# Nanobody variants against Thermoplasma elongation factor 1-beta

Target, elongation factor 1-beta: MADVLVSFKLLPSDSDVDTSVMESEVKEKLNGVCKINNIEEKDIGFGLKYIHLEVIVEDKEGEVDRIEKVLSMVKGVGEINTENVSLI

Starting nanobody, numbered sequentially rather than by an antibody scheme: EVQLVESGGGLVQPGGSLRLSCAASGSDVLILFEAWYRQAPGKGRELVAGINIYGVTTYADSVKGRFTISRDNAKNTLYLQMNSLRPEDTAVYYCAFNVFVYTIGEFGGYWGQGTLVTVSS

Structure prediction before any mutation:
């Protein structure tokens, strides 16, 4: 079974969300769910930040959707955008 | 793809008012920041007013208290209400959107064609 690297952009749900706290909550929620390849805070400008998240999952149907559902349950996570799926 | 069309520019006397509109069309984007910029003859383009996805506004010091940015999400239109206009407000005004494009997973920027505002007696 090949693994895939999946990248996400996670935007806060509102202006009051602390992205460093959101990052910690994401790490905690994904513990035991998937392997985190990279996670970092990015600045868009205009008073906006997002979390860049890379995870490693099995290359099978429904894995990206499963991770997206877990991420949607993290407090402070608003928009979830899946950008890239690459075999590794 | 996003298209932006400005309207509402024209000739106005000092102390007058104008309302600029920016009609947006397009799909498959998340709008992150919407703004009005202006460029006076012989000068660089400067931010006049902006509003981000959370509704947080920012204004250039030179327009605070006189200009108000707003949007009508139902009409997908950005407005700039300009009151107490001065000759130094004379410029071409541009609307600009910073977006996330879902189909390619990338950030992007779009500009309107500009609308001329002339403040003169």
């Amino acid at each position: 079974m090949a693994d895939v690297l999946v990248s996400f952009k996670l935007l806060p749900s509102d202006s009051d969300v602390d992205t460093s706290v959101m990052e910690s909550e994401v790490k905690e929620k994904l513990n035991g769910v998937c392997k985190i390849n990279n996670i970092e805070e990015k600045d868009i400008g205009f008073g906006l930040k997002y979390i860049h998240l890379e995870v490693i999952v099995e290359d099978k149907e429904g894995e990206v959707d499963r991770i997206e559902k877990v991420l949607s349950m993290v407090k402070g996570v608003g928009e979830i955008n899946t950008e890239n799926v690459s075999l590794i | 793809e996003v298209q932006l069309v400005e309207s509402g520019g024209g000739l106005v006397q000092p102390g007058g008012s104008l309302r600029l509109s920016c009609a947006a069309s397009g799909s498959d984007v998340l709008i992150l920041f919407e703004a009005w910029y202006r460029q006076a003859p012989g000068k660089g383009r400067e931010l006049v007013a902006g509003i981000n996805i959370y509704g947080v506004t920012t204004y250039a010091d030179s327009v605070k208290g006189r200009f108000t940015i707003s949007r009508d999400n139902a009409k997908n239109t950005l407005y700039l209400q300009m009151n107490s206009l001065r000759p130094e407000d004379t410029a071409v005004y541009y609307c600009a959107f910073n977006v996330f494009v879902y189909t390619i997973g990338e950030f992007g920027g779009y500009w309107g064609q500009g609308t001329l505002v002339t403040v003169s007696s």

All structures and binding changes described here are computational predictions, not laboratory measurements.

## Variant 1: T57I + T103A + G105P

T57I + T103A + G105P is predicted to impair binding relative to the starting design. Neither T57 in CDR2 nor T103 in CDR3 has a steady contact, and G105 only grazes target K9 and E83. Proline may restrict the CDR3 backbone, but the variant has no reliable pose in which to check this. The starting design is kept.

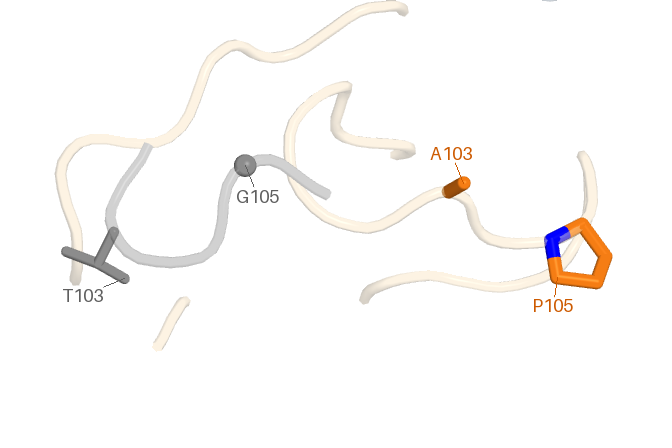
G105P and T103A overlaid on the earlier pose, with no target residue near enough to draw; close-ups show old side chains in gray, new ones in orange and target residues in blue. These views use one predicted model apiece and draw its polar contacts as dashes; only those that persist from model to model count as bonds in the text.

## Variant 2: L30G + Y102L + F107H

Predicted binding is about the same with L30G + Y102L + F107H. All three positions lose their packing: L30 on target E79, Y102 on target N81, and F107 on target K9, I44 and Y50. The pose shifts, and new contacts may compensate, as binder N52 hydrogen-bonds to the target G47 backbone and binder V101 meets target F46. The mutations are not retained.

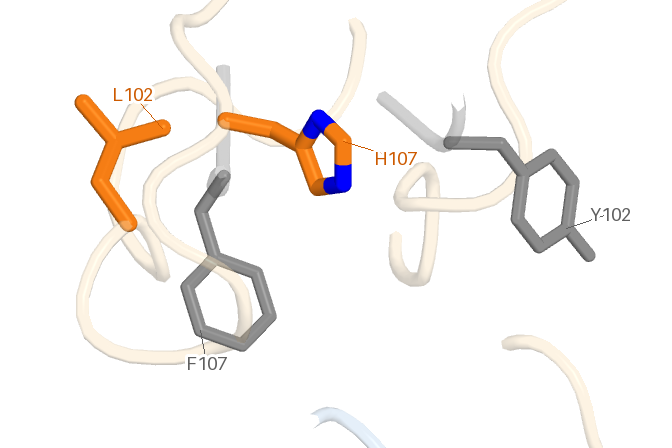
F107H and Y102L, with the old binder overlaid on the new pose and no target residue near enough to draw.

## Variant 3: F100Y + Y102V

F100Y + Y102V is predicted to bind worse than the starting design, which stays. In CDR3, F100 lies against target K9 and N81, and Y102 against N81. The added hydroxyl at 100 or the lost ring at 102 could be responsible, but the new pose is too uncertain to tell.

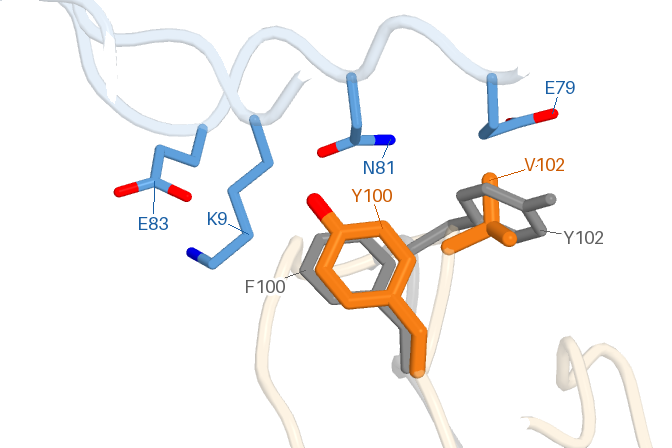
F100Y and Y102V beside target K9, E79, N81 and E83.

## Variant 4: L32H + Y54D + N98P

L32H + Y54D + N98P is predicted to impair binding severely and is discarded. Binder L32 originally touches target I44, and N98 touches target F46. Y54 in CDR2 covers target P12–S15 and L48 and hydrogen-bonds to the P12 backbone. Aspartate would put a short, charged side chain near target D14, a plausible penalty, although no dependable pose emerges.

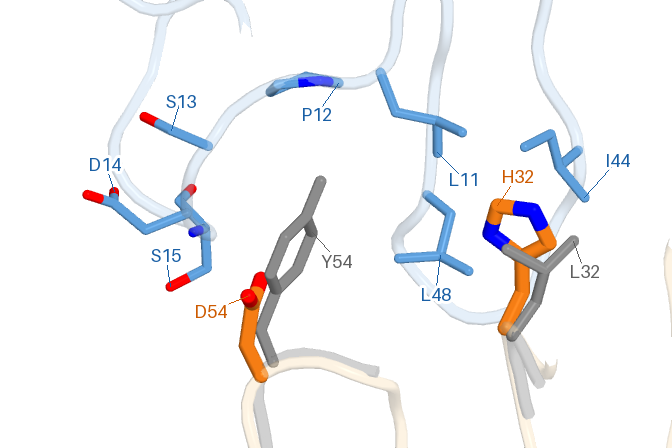
Y54D and L32H overlaid on the earlier pose, near target L11–S15, I44 and L48.

## Variant 5: F33Y + N98L + G105S

F33Y + N98L + G105S leaves predicted binding essentially unchanged. Y33 and L98 rest on target F46 like their predecessors, while S105 only brushes target K9, T82 and E83. Binder L32 and I53 lose their packing, and N52 its hydrogen bond to the target F46 backbone. The starting design remains the reference.

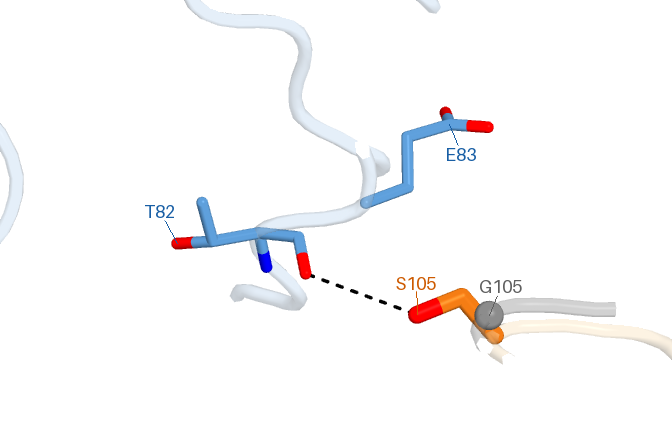
G105S beside target T82 and E83.

## Variant 6: F100L + G105S

F100L + G105S is predicted to improve binding greatly and becomes the best design so far. L100 preserves the packing on target K9 and N81. S105 now hydrogen-bonds to both, using its backbone as well for K9, and packs against target E83. Binder Y102 gains a backbone hydrogen bond to N81.

Serine did not form these bonds in variant 5, which retained F100. The smaller leucine may let CDR3 settle against the polar strand residues, though neither mutation is tested alone.

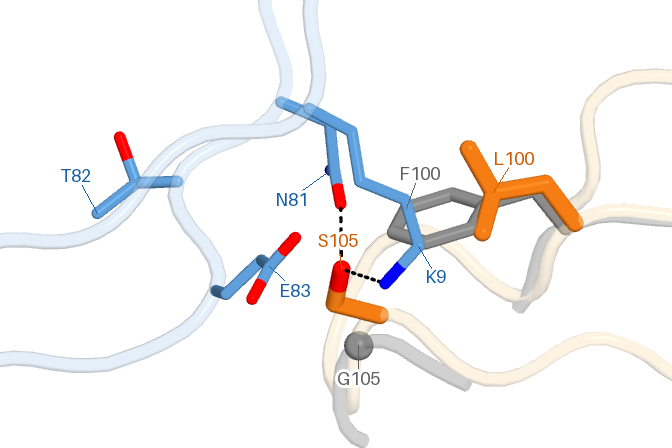
G105S and F100L with target K9, N81, T82 and E83.

## Variant 7: F33L + Y102R + F107L

F33L + Y102R + F107L is predicted to bind much worse than variant 6, which is kept. R102 forms a salt bridge with target E79 but gives up the backbone bond to N81, and L107 no longer reaches target I44. L33 spreads over target I44–F46 and L48, while binder N98 leaves F46. The new contacts apparently do not make up for those displaced.

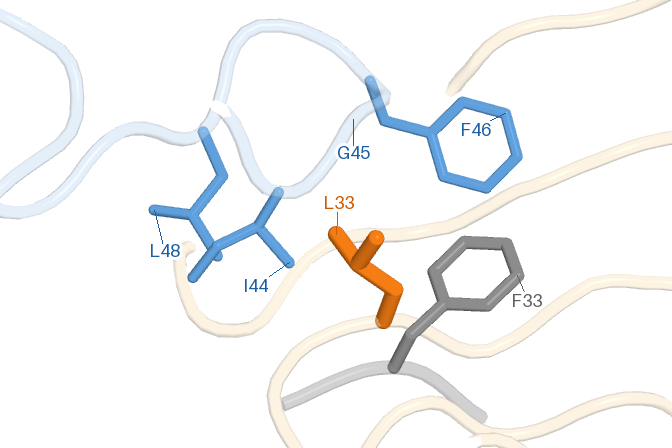
F33L with target I44, G45, F46 and L48.

## Variant 8: L100P + S105V

A large loss of binding is predicted for L100P + S105V, so neither mutation is kept. Valine lacks serine's hydroxyl, and proline constrains the backbone. The pose shifts, with P100 on target F46 and V105 just reaching target I44. The hydrogen bonds from CDR3 to target K9 and N81 disappear, which probably explains much of the loss.

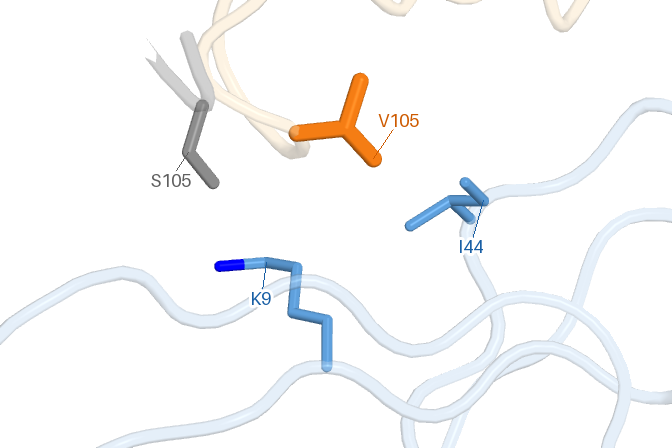
S105V near target K9 and I44, with the old binder overlaid on the new pose.

## Variant 9: L30M + Y54H + V56T

L30M + Y54H + V56T is predicted to impair binding sharply, leaving variant 6 in place. Beforehand, L30 contacts target E79 and V56 skims target S15. Histidine is shorter than Y54 and may not span the target P12–S15 loop, but without a credible pose this is conjecture.

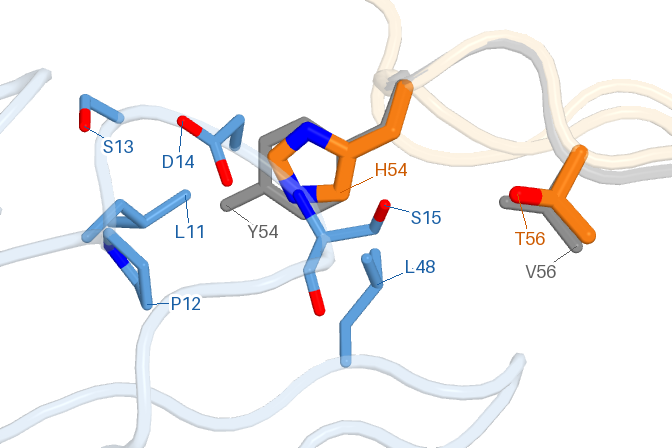
Y54H and V56T overlaid on the earlier pose, near target L11–S15 and L48.

## Variant 10: T58F + T103V + I104S

T58F + T103V + I104S is predicted to bind better than variant 6 and replaces it as the best design so far. None of the old residues has a steady target contact, nor do V103 and S104. F58 in CDR2, however, reaches target F46, joining binder F33 and N98 around that ring. This aromatic packing is the likeliest source of the gain, although the CDR3 mutations may contribute.

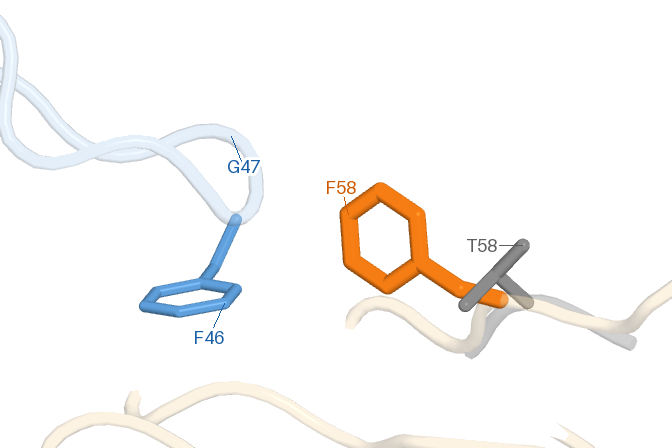
T58F with target F46 and G47.

## Variant 11: L30V + F33L + S105G

L30V + F33L + S105G is predicted to bind far worse than variant 10 and is dropped. G105 makes backbone hydrogen bonds to target K9 and N81, but the serine's side-chain bonds and packing on target E83 are gone. V30 falls short of target E79. L33 rearranges the contacts around target F46 as in variant 7, again with loss of the binder N98 contact. Any of these could contribute.

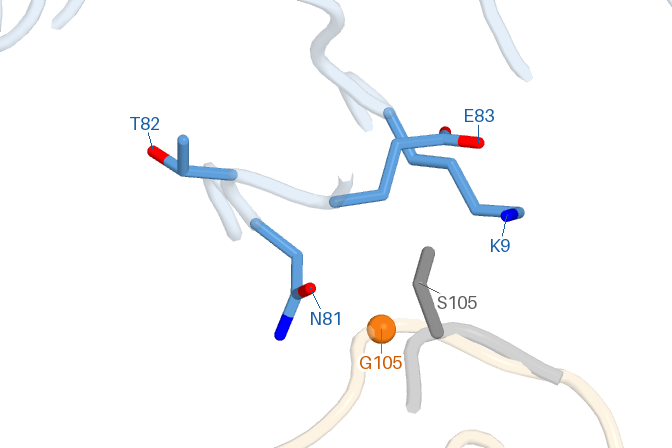
S105G with target K9, N81, T82 and E83.

## Variant 12: Y54S + N98R + Y102F

Binding is predicted to be strongly impaired by Y54S + N98R + Y102F, and variant 10 stands. R98 still touches target F46, and F102 keeps the backbone bond to target N81. S54, by contrast, reaches only target S15 and loses the bond to P12. Uncovering this loop is a likely cost, along with a lost hydrogen bond between binder S105 and target K9.

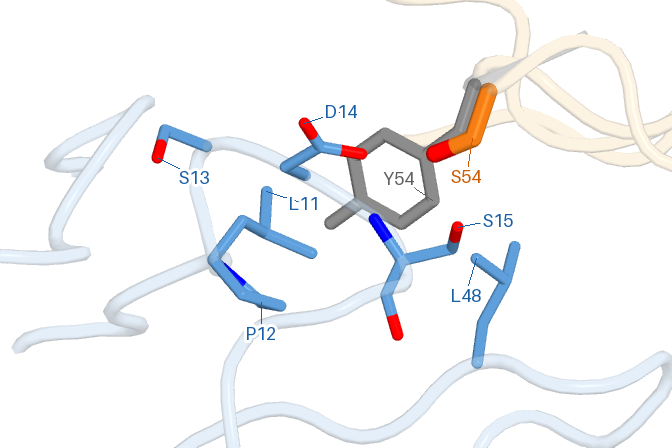
Y54S with target L11–S15 and L48.

## Variant 13: I31P + I53M

I31P + I53M is predicted to bind much worse and is not adopted. M53 extends the isoleucine's contact with target L48 to include L11, while position 31 has no steady contact before or after. The pose shifts, separating binder L32, N98 and L100 from target I44, F46 and K9, respectively. Proline may distort CDR1 and so reposition the binder.

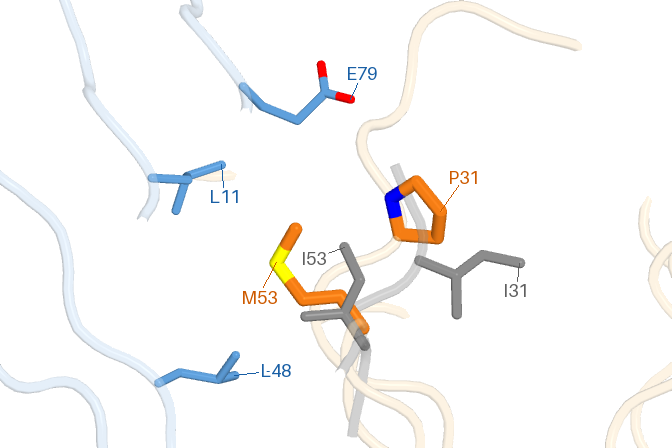
I53M and I31P with target L11, L48 and E79.

## Variant 14: D28G + I53M + G108L

D28G + I53M + G108L is predicted to improve binding over variant 10 and is carried forward. The long, flexible M53 again spans target L11 and L48, now without a shift in pose, which points to I31P as the problem in variant 13. Positions 28 in CDR1 and 108 in CDR3 make no steady contact in either form, though indirect effects cannot be excluded.

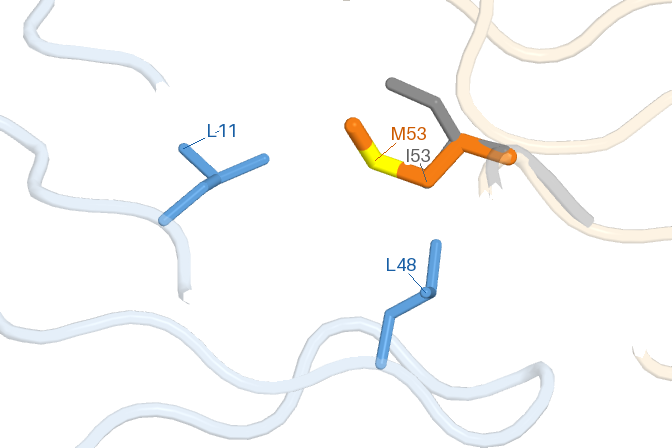
I53M with target L11 and L48.

## Variant 15: Y54N + Y102W

Y54N + Y102W is predicted to impair binding heavily, so variant 14 remains the best design so far. Asparagine offers much less surface to the target P12–S15 loop, and tryptophan adds bulk where the binder backbone bonds to target N81. The complex cannot be modelled with confidence, leaving the cause open.

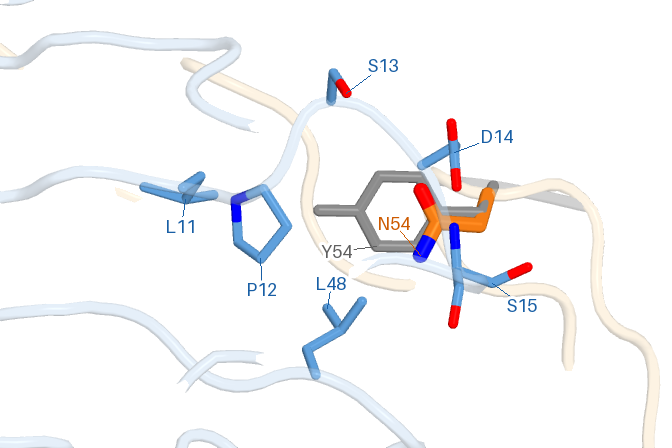
Y54N overlaid on the earlier pose, near target L11–S15 and L48.

## Variant 16: L32I + M53V + V56N

L32I + M53V + V56N is predicted to bind worse and is set aside. The shorter V53 keeps target L48 but loses L11, and I32 contacts target L48 instead of I44. N56, like the valine, hardly meets target S15. Reduced hydrophobic coverage is a reasonable explanation.

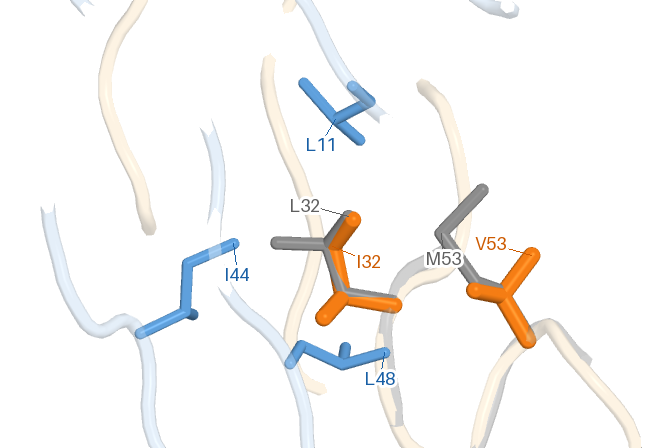
L32I and M53V with target L11, I44 and L48.

## Variant 17: F33L + Y54T + F58Y

With F33L + Y54T + F58Y, binding is predicted to be worse than for variant 14, which is retained. T54 touches target D14 and S15 but loses P12, S13 and L48. Y58 makes only glancing contact with target F46, and L33 is once more accompanied by binder N98 leaving that ring. Both target loops thus appear less well held.

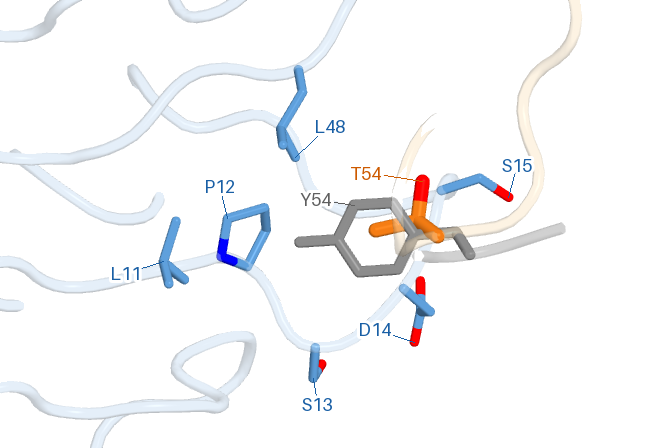
Y54T with target L11–S15 and L48.

## Variant 18: Y54H + F58S + L100Y

Y54H + F58S + L100Y is predicted to bind far worse and is also discarded. It shortens the side chain covering target P12–S15, removes a ring from target F46 and restores aromatic bulk beside target K9 and N81. No trustworthy pose results, as with histidine at 54 in variant 9 and tyrosine at 100 in variant 3.

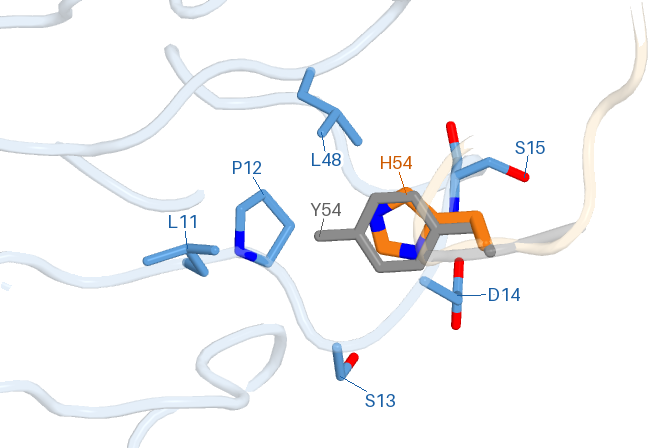
Y54H overlaid on the earlier pose, near target L11–S15 and L48.

## Variant 19: Y54L + F58I + F107I

Y54L + F58I + F107I is predicted to impair binding and is not retained. L54 preserves much of the tyrosine's packing but loses target S13 and the hydrogen bond to P12. I58 still contacts target F46, whereas I107 loses target Y50, and binder N98 parts from F46. Aliphatic side chains seem to replace these rings only in part.

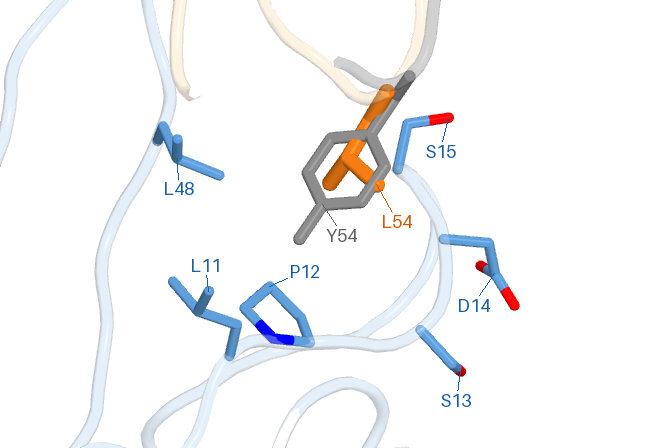
Y54L with target L11–S15 and L48.

## Final design and what the predictions favor

Variant 14 is the best overall, with a confidently modelled interface and much better predicted binding than the start. It carries D28G + I53M + T58F + F100L + T103V + I104S + G105S + G108L.

Final sequence: EVQLVESGGGLVQPGGSLRLSCAASGSGVLILFEAWYRQAPGKGRELVAGINMYGVTFYADSVKGRFTISRDNAKNTLYLQMNSLRPEDTAVYYCAFNVLVYVSSEFLGYWGQGTLVTVSS

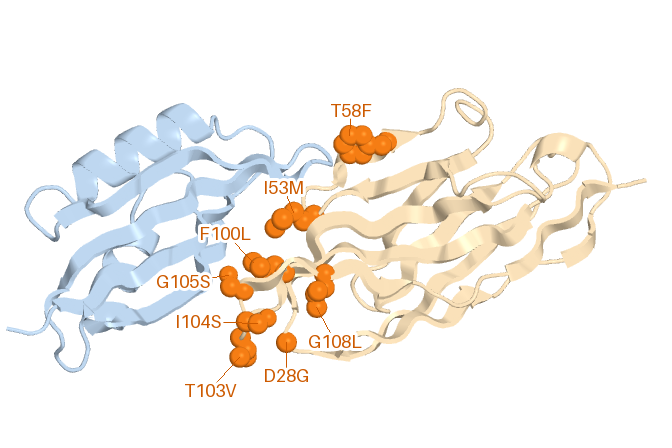
The final complex, with the target in pale blue, the binder in pale orange and side chains that differ from the start as orange spheres.

Mutations were always made in groups, so individual preferences are inferred. The predictions favor a binder that covers three parts of the target.

At the target P12–S15 loop, they favor tyrosine at binder position 54, which combines broad packing with a hydrogen bond to the backbone. Every variant replacing it is predicted to bind worse. Next to it, a long hydrophobic residue such as M53 bridges target L11 and L48.

Around target F46, they favor phenylalanines at binder positions 33 and 58, with N98 against the ring and N52 bonded to the backbone. Binder L32 and F107 cover nearby target I44, and F107 also reaches K9 and Y50.

At target K9, N81 and E83, they favor leucine at binder position 100 together with a small hydrogen-bonding serine at 105, with the backbone of 102 bonded to N81.

The predictions argue against prolines in CDR1 and CDR3, smaller residues at 54, leucine at 33, tyrosine at 100 and loss of the hydroxyl at 105. Extra contacts, even a salt bridge to target E79, bring no predicted gain in the variants where they displace established ones.